Side-chain changes in a nanobody designed against a Flavobacterium isomerase

The target was 5-carboxymethyl-2-hydroxymuconate Delta-isomerase from Flavobacterium. The nanobody (VHH) was placed against a patch of loops and neighbouring helices that offered hydrophobic side chains, charged groups and exposed backbone. All structures and outcomes here were computed rather than measured, so each statement about binding is a prediction from a modelled interface.

Target sequence: MPHFIIDCSENVIRLKSADDIMQDVFNAALSTGLFDEAEIKVRINPFSYYNNGNSIKDFIHVFAYIMEGRNVEQKANLSKVIVSKLNRVLPEVPVISINIKDFEKASYFNKTMI

Starting nanobody, numbered sequentially along the chain: QVQLVESGGGLVQAGGSLRLACIASGRTSSIKAMAWFRQAPGKEREFVAAISWSSGSTYYGESVKGRFTISRDNAKNTVYLQMNRLKPEDTAVYFCAAGRISDIGGVEDRTYDFWGQGTQVTVSS

A model of the two together, with the target as the first chain:
Amino acid sequence: MPHFIIDCSENVIRLKSADDIMQDVFNAALSTGLFDEAEIKVRINPFSYYNNGNSIKDFIHVFAYIMEGRNVEQKANLSKVIVSKLNRVLPEVPVISINIKDFEKASYFNKTMI
Amino acid sequence: QVQLVESGGGLVQAGGSLRLACIASGRTSSIKAMAWFRQAPGKEREFVAAISWSSGSTYYGESVKGRFTISRDNAKNTVYLQMNRLKPEDTAVYFCAAGRISDIGGVEDRTYDFWGQGTQVTVSS
């Protein structure tokens, strides 16, 4: 059930297609072994309007929402693997970052749990 | 609503092997992942290995990687832990766990919804 939401400047999807960027994040997340392949969800939001320190330099930010129960080392590795992959395939993007937030298991629900 | 029963524990000499089994019963269709944890005397419960019920994808704790193998038999609602090259440090009560979420990278107790009573593994030097 992990969700990886990619916000980026619109120019980023002109440098590399949206589908390829989503696949790169998908593959990076999968490579950590933390998630079942079928459970990984990735989507991308390109922004036409943004301000980065009073400039329009390109950016990528990944919001990673994962189920609680991973420790700090596992989360740190997930962050590193995703940002490293994005930097490798999009080295011209000057701002690349990620944050990880846990889903609270007790309040989480999906269709399979009905 | 899900019951888990472990078996296969016992006394073994260092360097030896054991195979644990855990049989699930009750509302087993709700199981999406199964795992093994262990607890040595005076220590906190430690993650050992997990397996996805549908895909068979596995995740291992660092202390057992390369020595232990988790596997499943969906037809028998059973998960196994093959433990090779056992060390005295592997001495613990081994617990089977099952979860309603296929989240094999979760290493904390709260990842799993159902728990067995445990089986003792003792490794003598």
């Amino acid at each position: 059930m992990p969700h990886f939401i990619i916000d980026c400047s619109e120019n980023v999807i002109r440098l590399k297609s949206a589908d390829d960027i989503m696949q790169d994040v998908f593959n990076a997340a999968l490579s950590t072994g933390l998630f079942d392949e079928a459970e990984i969800k990735v989507r991308i939001n390109p922004f036409s309007y943004y301000n980065n320190g009073n400039s329009i330099k390109d950016f990528i930010h990944v919001f990673a929402y994962i189920m609680e129960g991973r420790n700090v080392e596992q989360k740190a590795n997930l962050s590193k693997v995703i940002v490293s992959k994005l930097n490798r395939v999009l080295p011209e993007v000057p701002v690349i970052s990620i944050n990880i937030k846990d889903f609270e298991k007790a309040s989480y629900f999906n269709k399979t749990m009905i | 609503q899900v019951q888990l029963v472990e078996s296969g524990g016992g006394l073994v000499q260092a360097g030896g092997s054991l195979r644990l089994a855990c049989i699930a019963s009750g509302r087993t269709s709700s199981i999406k992942a199964m795992a093994w944890f262990r607890q040595a005397p005076g220590k906190e419960r430690e993650f050992v290995a997990a397996i996805s019920w549908s895909s068979g994808s596995t995740y291992y704790g660092e202390s057992v990687k390369g020595r232990f193998t988790i596997s499943r038999d969906n037809a028998k609602n059973t998960v196994y832990l093959q433990m090779n090259r056992l060390k005295p440090e592997d001495t613990a009560v081994y617990f089977c766990a099952a979860g309603r979420i296929s989240d094999i990278g979760g290493v904390e107790d709260r990842t799993y919804d159902f728990w067995g009573q445990g089986t003792q593994v003792t490794v003598s030097s």

CDR3 supplied most of the starting interface, pairing its backbone with that of target L34 and G69 and forming salt bridges to target E68, R70 and K105. From CDR2, S52 and S55 hydrogen-bonded to target D36, while Y59 lay against target G33 and L34 and bonded to Q74. Each trial was made on, and compared with, the parent sequence, meaning the best design up to that point.

Trial 1 introduced V107→Y/D113→P, and the variant was predicted to bind far worse. Binder V107 had shared a backbone hydrogen bond with target G69 and rested on Q74, while binder D113 had formed the salt bridge to target K105. The variant could not be placed reliably. A tyrosine may have crowded the loop, and proline cannot make a salt bridge, so either change could have been responsible.

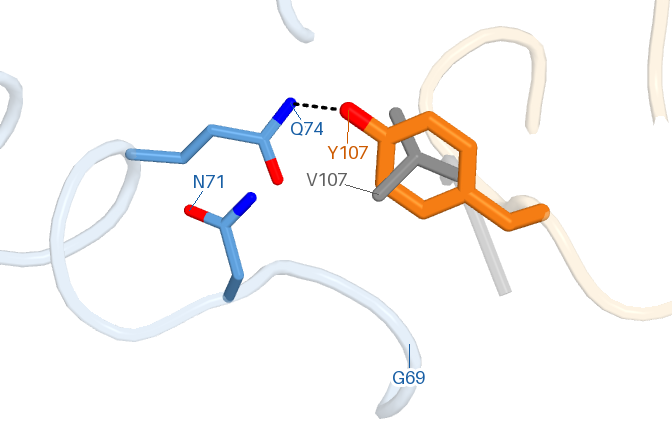
V107→Y beside target G69, N71 and Q74, with the old side chain gray, the new one orange and target residues blue. These views use one predicted model apiece and draw its polar contacts as dashes; some don't hold up in repeat predictions, and the text doesn't count them.

In trial 2, S102→H/D103→Q was predicted to bind better and became the parent sequence. Binder position 102 exchanged a hydrogen bond to target D36 for a hydrogen bond and packing with E39. Binder Q103 stayed against target M67 and replaced the salt bridge to R70 with packing and a hydrogen bond. The longer side chains may have covered enough surface to repay the lost charge pair, though their contributions were not separated.

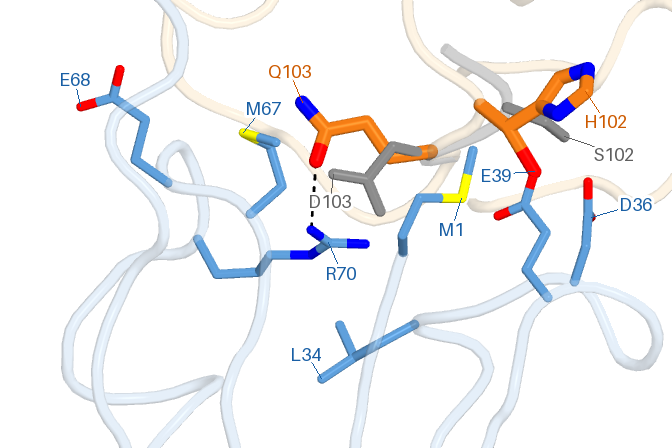
S102→H/D103→Q among target D36, E39, M67 and R70.

Trial 3 made the single change G105→L, which was predicted to bind better and was kept. The glycine had bonded through its backbone to target L34 and Q74. Leucine retained the Q74 bond and met L34 by packing instead. In CDR2, Y59 gained contacts with target N71 and Q74, while binder S52, S55 and S57 lost their hydrogen bonds to target D36. Burying one leucine against another, together with the new tyrosine contacts, apparently outweighed those polar losses.

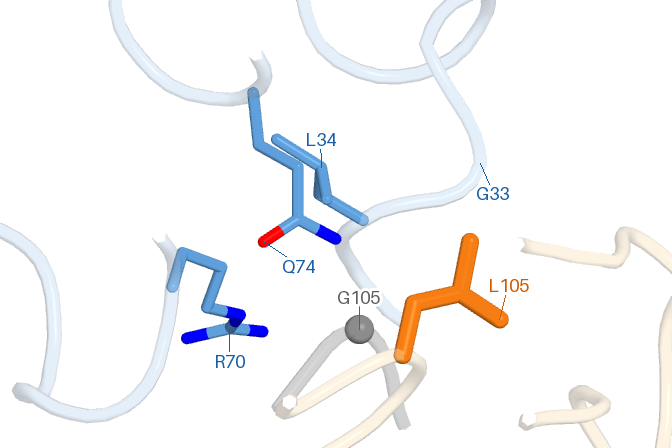
G105→L with target G33, L34, R70 and Q74.

With L105→A/T111→V in trial 4, the nanobody was predicted to bind worse, and the parent sequence stood. Alanine still touched target L34 and bonded to Q74; valine kept a backbone bond to target K105 and added packing on G69. The CDR2 serines recovered target D36, but binder Y59 gave up its recent gains. This reversal suggested that the size of binder residue 105 influenced how CDR2 sat, although the second change may also have mattered.

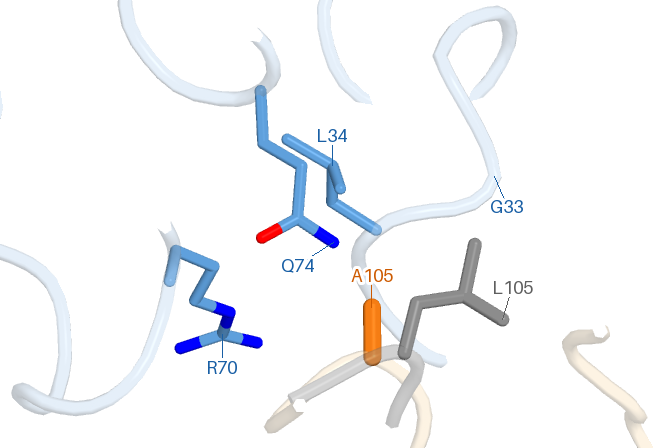
L105→A near target L34 and Q74.

V107→R, alone in trial 5, was predicted to bind far worse. The valine had packed against target N71 while its backbone paired with G69, and with arginine no dependable binding geometry emerged. A long, charged side chain was probably hard to accommodate where the two backbones came so close, particularly near target R70.

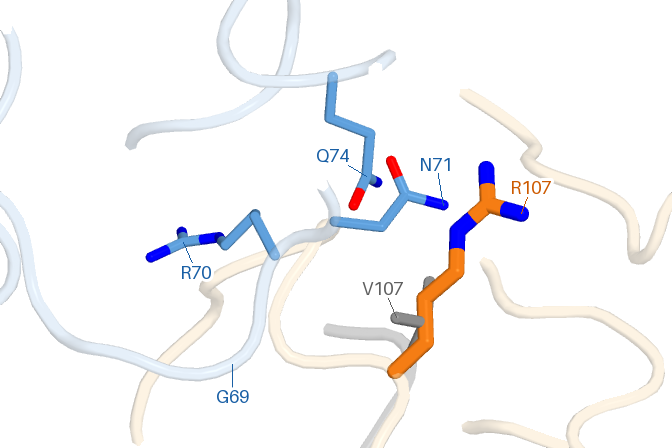
V107→R laid onto the parent's pose, beside target G69, R70 and N71.

Trial 6 combined I104→V/R110→S and was predicted to bind worse. Binder I104 had packed on target L34 and D36; valine, one carbon smaller, kept L34 and the backbone bond to target R70 but no longer reached D36. Binder R110 had only grazed target K105, to which the serine made a backbone hydrogen bond. Reduced packing was a plausible cost, but removing the arginine could also have contributed.

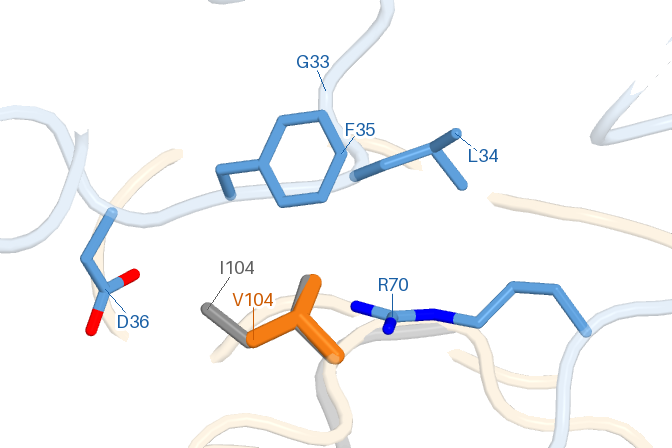
I104→V with target L34, D36 and R70.

In trial 7, Y59→G gave a design predicted to bind far worse. The tyrosine had hydrogen-bonded to target N71 and lain across N71 and Q74. Without it the complex could not be modelled with confidence, which suggested that this CDR2 ring was an important support alongside CDR3.

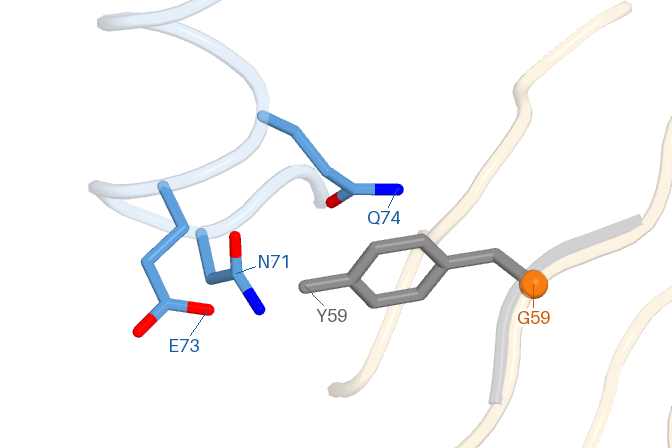
Y59→G superimposed on the parent's pose, with target N71, E73 and Q74.

Trial 8, L105→F, was predicted to bind far worse. Leucine had provided packing on target L34 and a backbone bond to Q74, whereas the phenylalanine variant found no convincing placement. Both residues are hydrophobic, so shape was the likely difficulty: a broad, rigid ring may not have fitted the space that leucine occupied.

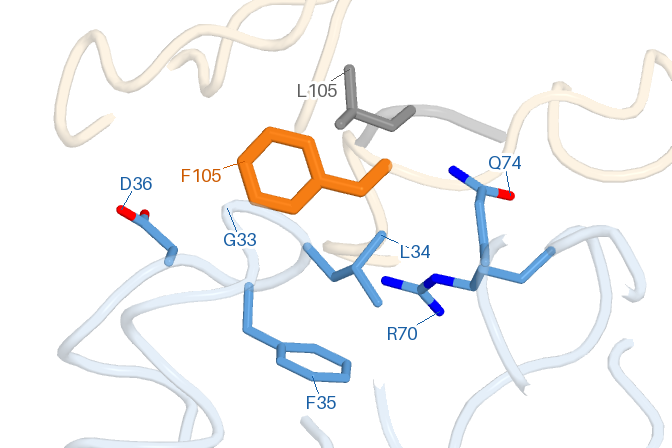
L105→F among target G33, L34, F35 and Q74.

The pair S54→A/Y59→F in trial 9 was predicted to bind far worse. Binder residue 54 only brushed target D36, before and after. Binder F59 remained on target Q74 but lost both the hydrogen bond and the packing with N71, and a new contact between binder Q103 and target M67 did not compensate. The missing tyrosine hydroxyl was the likelier cause, although it was not tested alone.

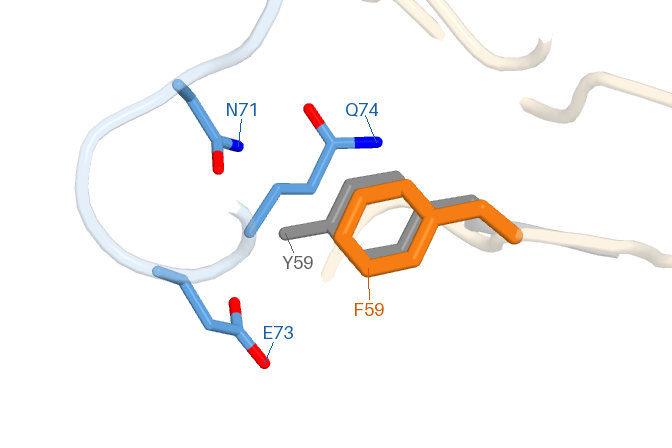
Y59→F beside target N71, E73 and Q74.

Trial 10 brought in L105→V/D113→T, and the result was predicted to bind far worse. In the parent, these residues had packed on target L34 and formed the salt bridge to target K105, respectively. There was no trustworthy model of the variant to compare. Valine is shorter than leucine and branches nearer the backbone, and threonine carries no charge, so both interactions may have suffered.

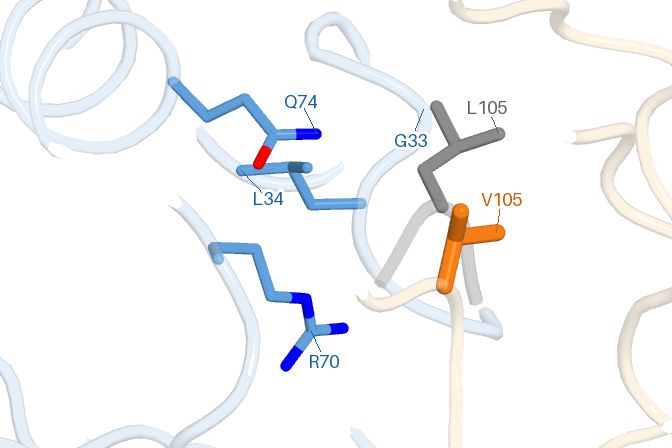
L105→V laid onto the parent's pose, near target L34, R70 and Q74.

For trial 11, S57→N/I104→N was predicted to bind worse. Binder N57 settled against target G33, which the serine had scarcely reached. Binder N104 kept the backbone bond to target R70 but traded packing on L34 and D36 for a hydrogen bond to D36. Nearby, binder H102 moved from target M1 and M67 to E39, and binder I101 gained packing. As in trial 6, the loss of hydrophobic bulk at position 104 offered a reasonable explanation.

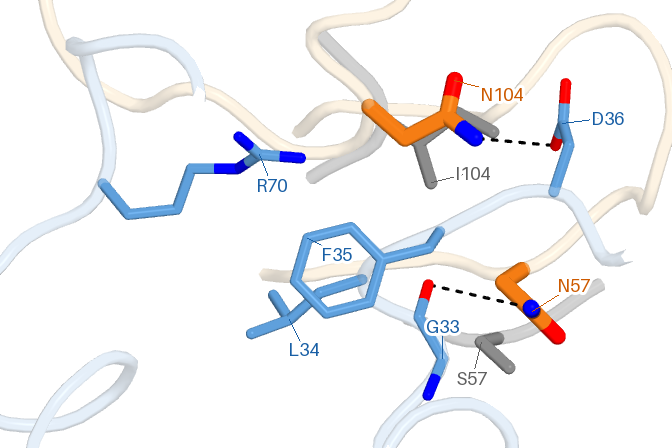
S57→N/I104→N with target G33, L34, D36 and R70.

Trial 12, G106→A/E108→Y, was predicted to bind better, and both changes entered the parent sequence. Alanine packed on target G69, where glycine had made only glancing contact. The binder's glutamate had touched G69 too, but lay close to the like charge of target E68. Tyrosine removed that pairing and extended the packing to target N71, although binder Y59 lost its own packing there. Less repulsion and closer coverage of the loop may both have helped.

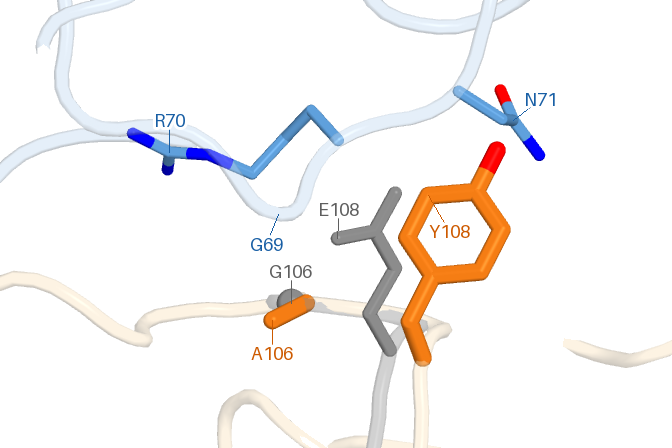
G106→A/E108→Y against target G69, R70 and N71.

In trial 13, I31→R/L105→G was predicted to bind worse. Binder position 31, in CDR1, had no lasting target contact with either side chain. Glycine kept the backbone bond to target Q74 but lost the packing on L34, and binder Y59 slid back toward target G33 and L34, giving up its bond to N71. This largely mirrored trial 3 and again pointed to the value of the leucine.

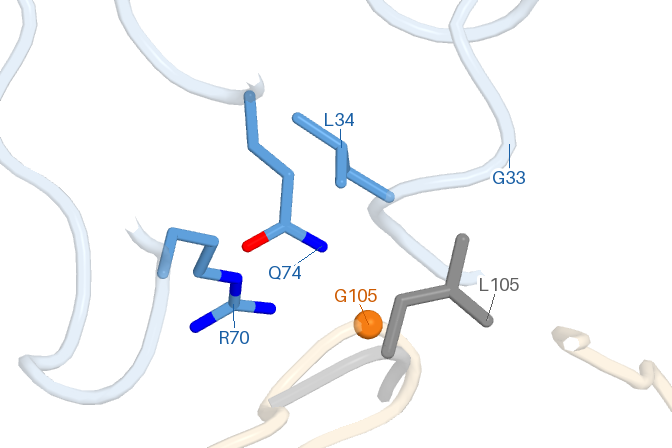
L105→G with target G33, L34, R70 and Q74.

H102→R/I104→T, in trial 14, was predicted to bind far worse. The histidine by then lay against target M1 and M67, and arginine retained only M1. Threonine preserved the backbone bond to target R70 but none of the isoleucine's packing on L34 and D36. Losing packing at two nearby positions probably accounted for the large drop, in unknown shares.

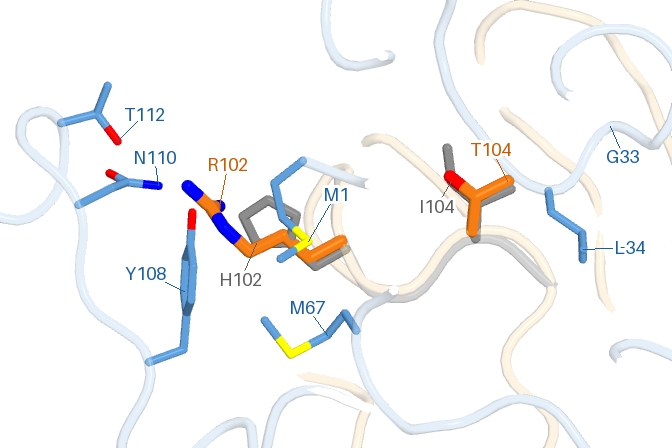
H102→R/I104→T among target M1, L34, M67 and Y108.

Trial 15 paired I101→N/V107→I, giving a variant predicted to bind far worse. Binder I101 had rested on target D36 and E39, whereas asparagine held no steady contact. Binder I107 kept the valine's interactions with target G69 and N71, but the adjacent binder Y108 came away from N71. The extra carbon may have disturbed a tight fit, though these modest contact losses did not fully explain the size of the effect.

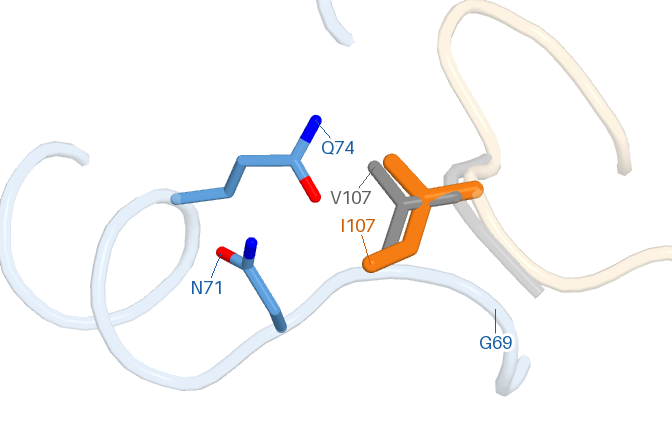
V107→I beside target G69, N71 and Q74.

In trial 16, I31→R/I101→N was predicted to bind better and was carried forward. Binder residue 31 still made no persistent contact, and N101 packed on target E39 while losing the isoleucine's contact with D36. The contacts did not explain the gain. Asparagine was evidently acceptable in this setting, however, which cast more suspicion on V107→I in the previous trial.

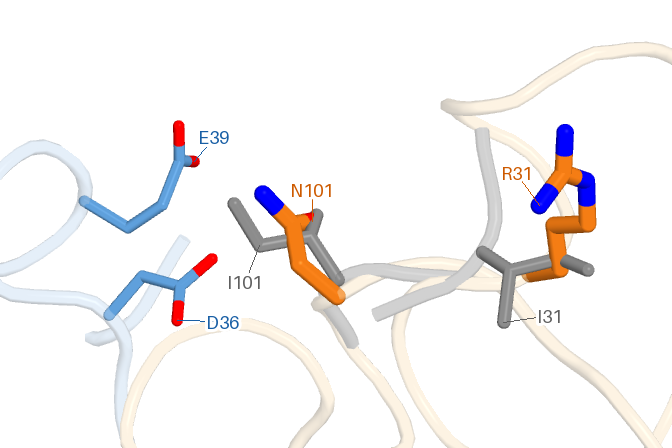
I31→R/I101→N, with target D36 and E39.

The trial 16 design was the best overall. It carried I31→R/I101→N/S102→H/D103→Q/G105→L/G106→A/E108→Y, had a confidently modelled interface, and was predicted to bind far better than the starting nanobody.

Final sequence: QVQLVESGGGLVQAGGSLRLACIASGRTSSRKAMAWFRQAPGKEREFVAAISWSSGSTYYGESVKGRFTISRDNAKNTVYLQMNRLKPEDTAVYFCAAGRNHQILAVYDRTYDFWGQGTQVTVSS

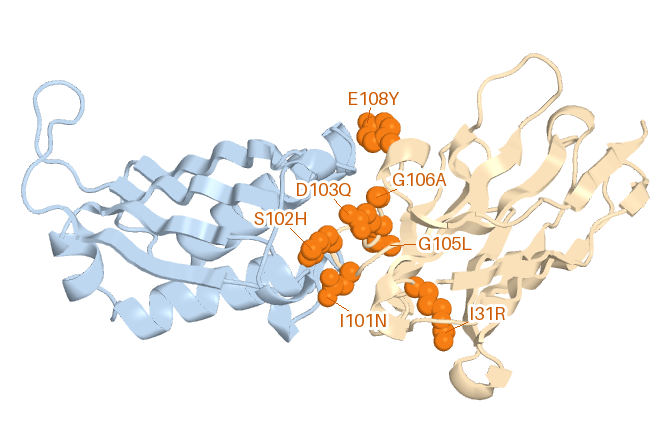
The whole final complex, with the target pale blue, the binder pale orange and side chains that differ from the start as orange spheres.

Against this target, the predictions favored a CDR3 that combined backbone hydrogen bonds to target G69, R70 and Q74 with closely sized hydrophobic side chains. Binder I104 and L105 covered target L34, while binder A106, V107 and Y108 followed the target loop at G69 and N71. Single changes gave the clearest support to leucine at 105, valine at 107 and tyrosine at 59, which finished on target Q74 and hydrogen-bonded to N71 and E73. Support for binder H102, against target M1, M67 and Y108, and for an acidic binder residue at 113, opposite target K105, came only from paired changes, as did that for positions 104, 106 and 108.

The predictions disfavored smaller or aromatic residues at binder position 105, shorter or polar ones at 104, larger ones at 107, and removal of the ring or hydroxyl at 59. They also suggested keeping negative charge at binder position 108 away from target E68. Designs that gained a hydrogen bond while giving up packing on target L34 generally fared worse, so the modelled preference was to preserve that close hydrophobic fit and arrange polar contacts around it.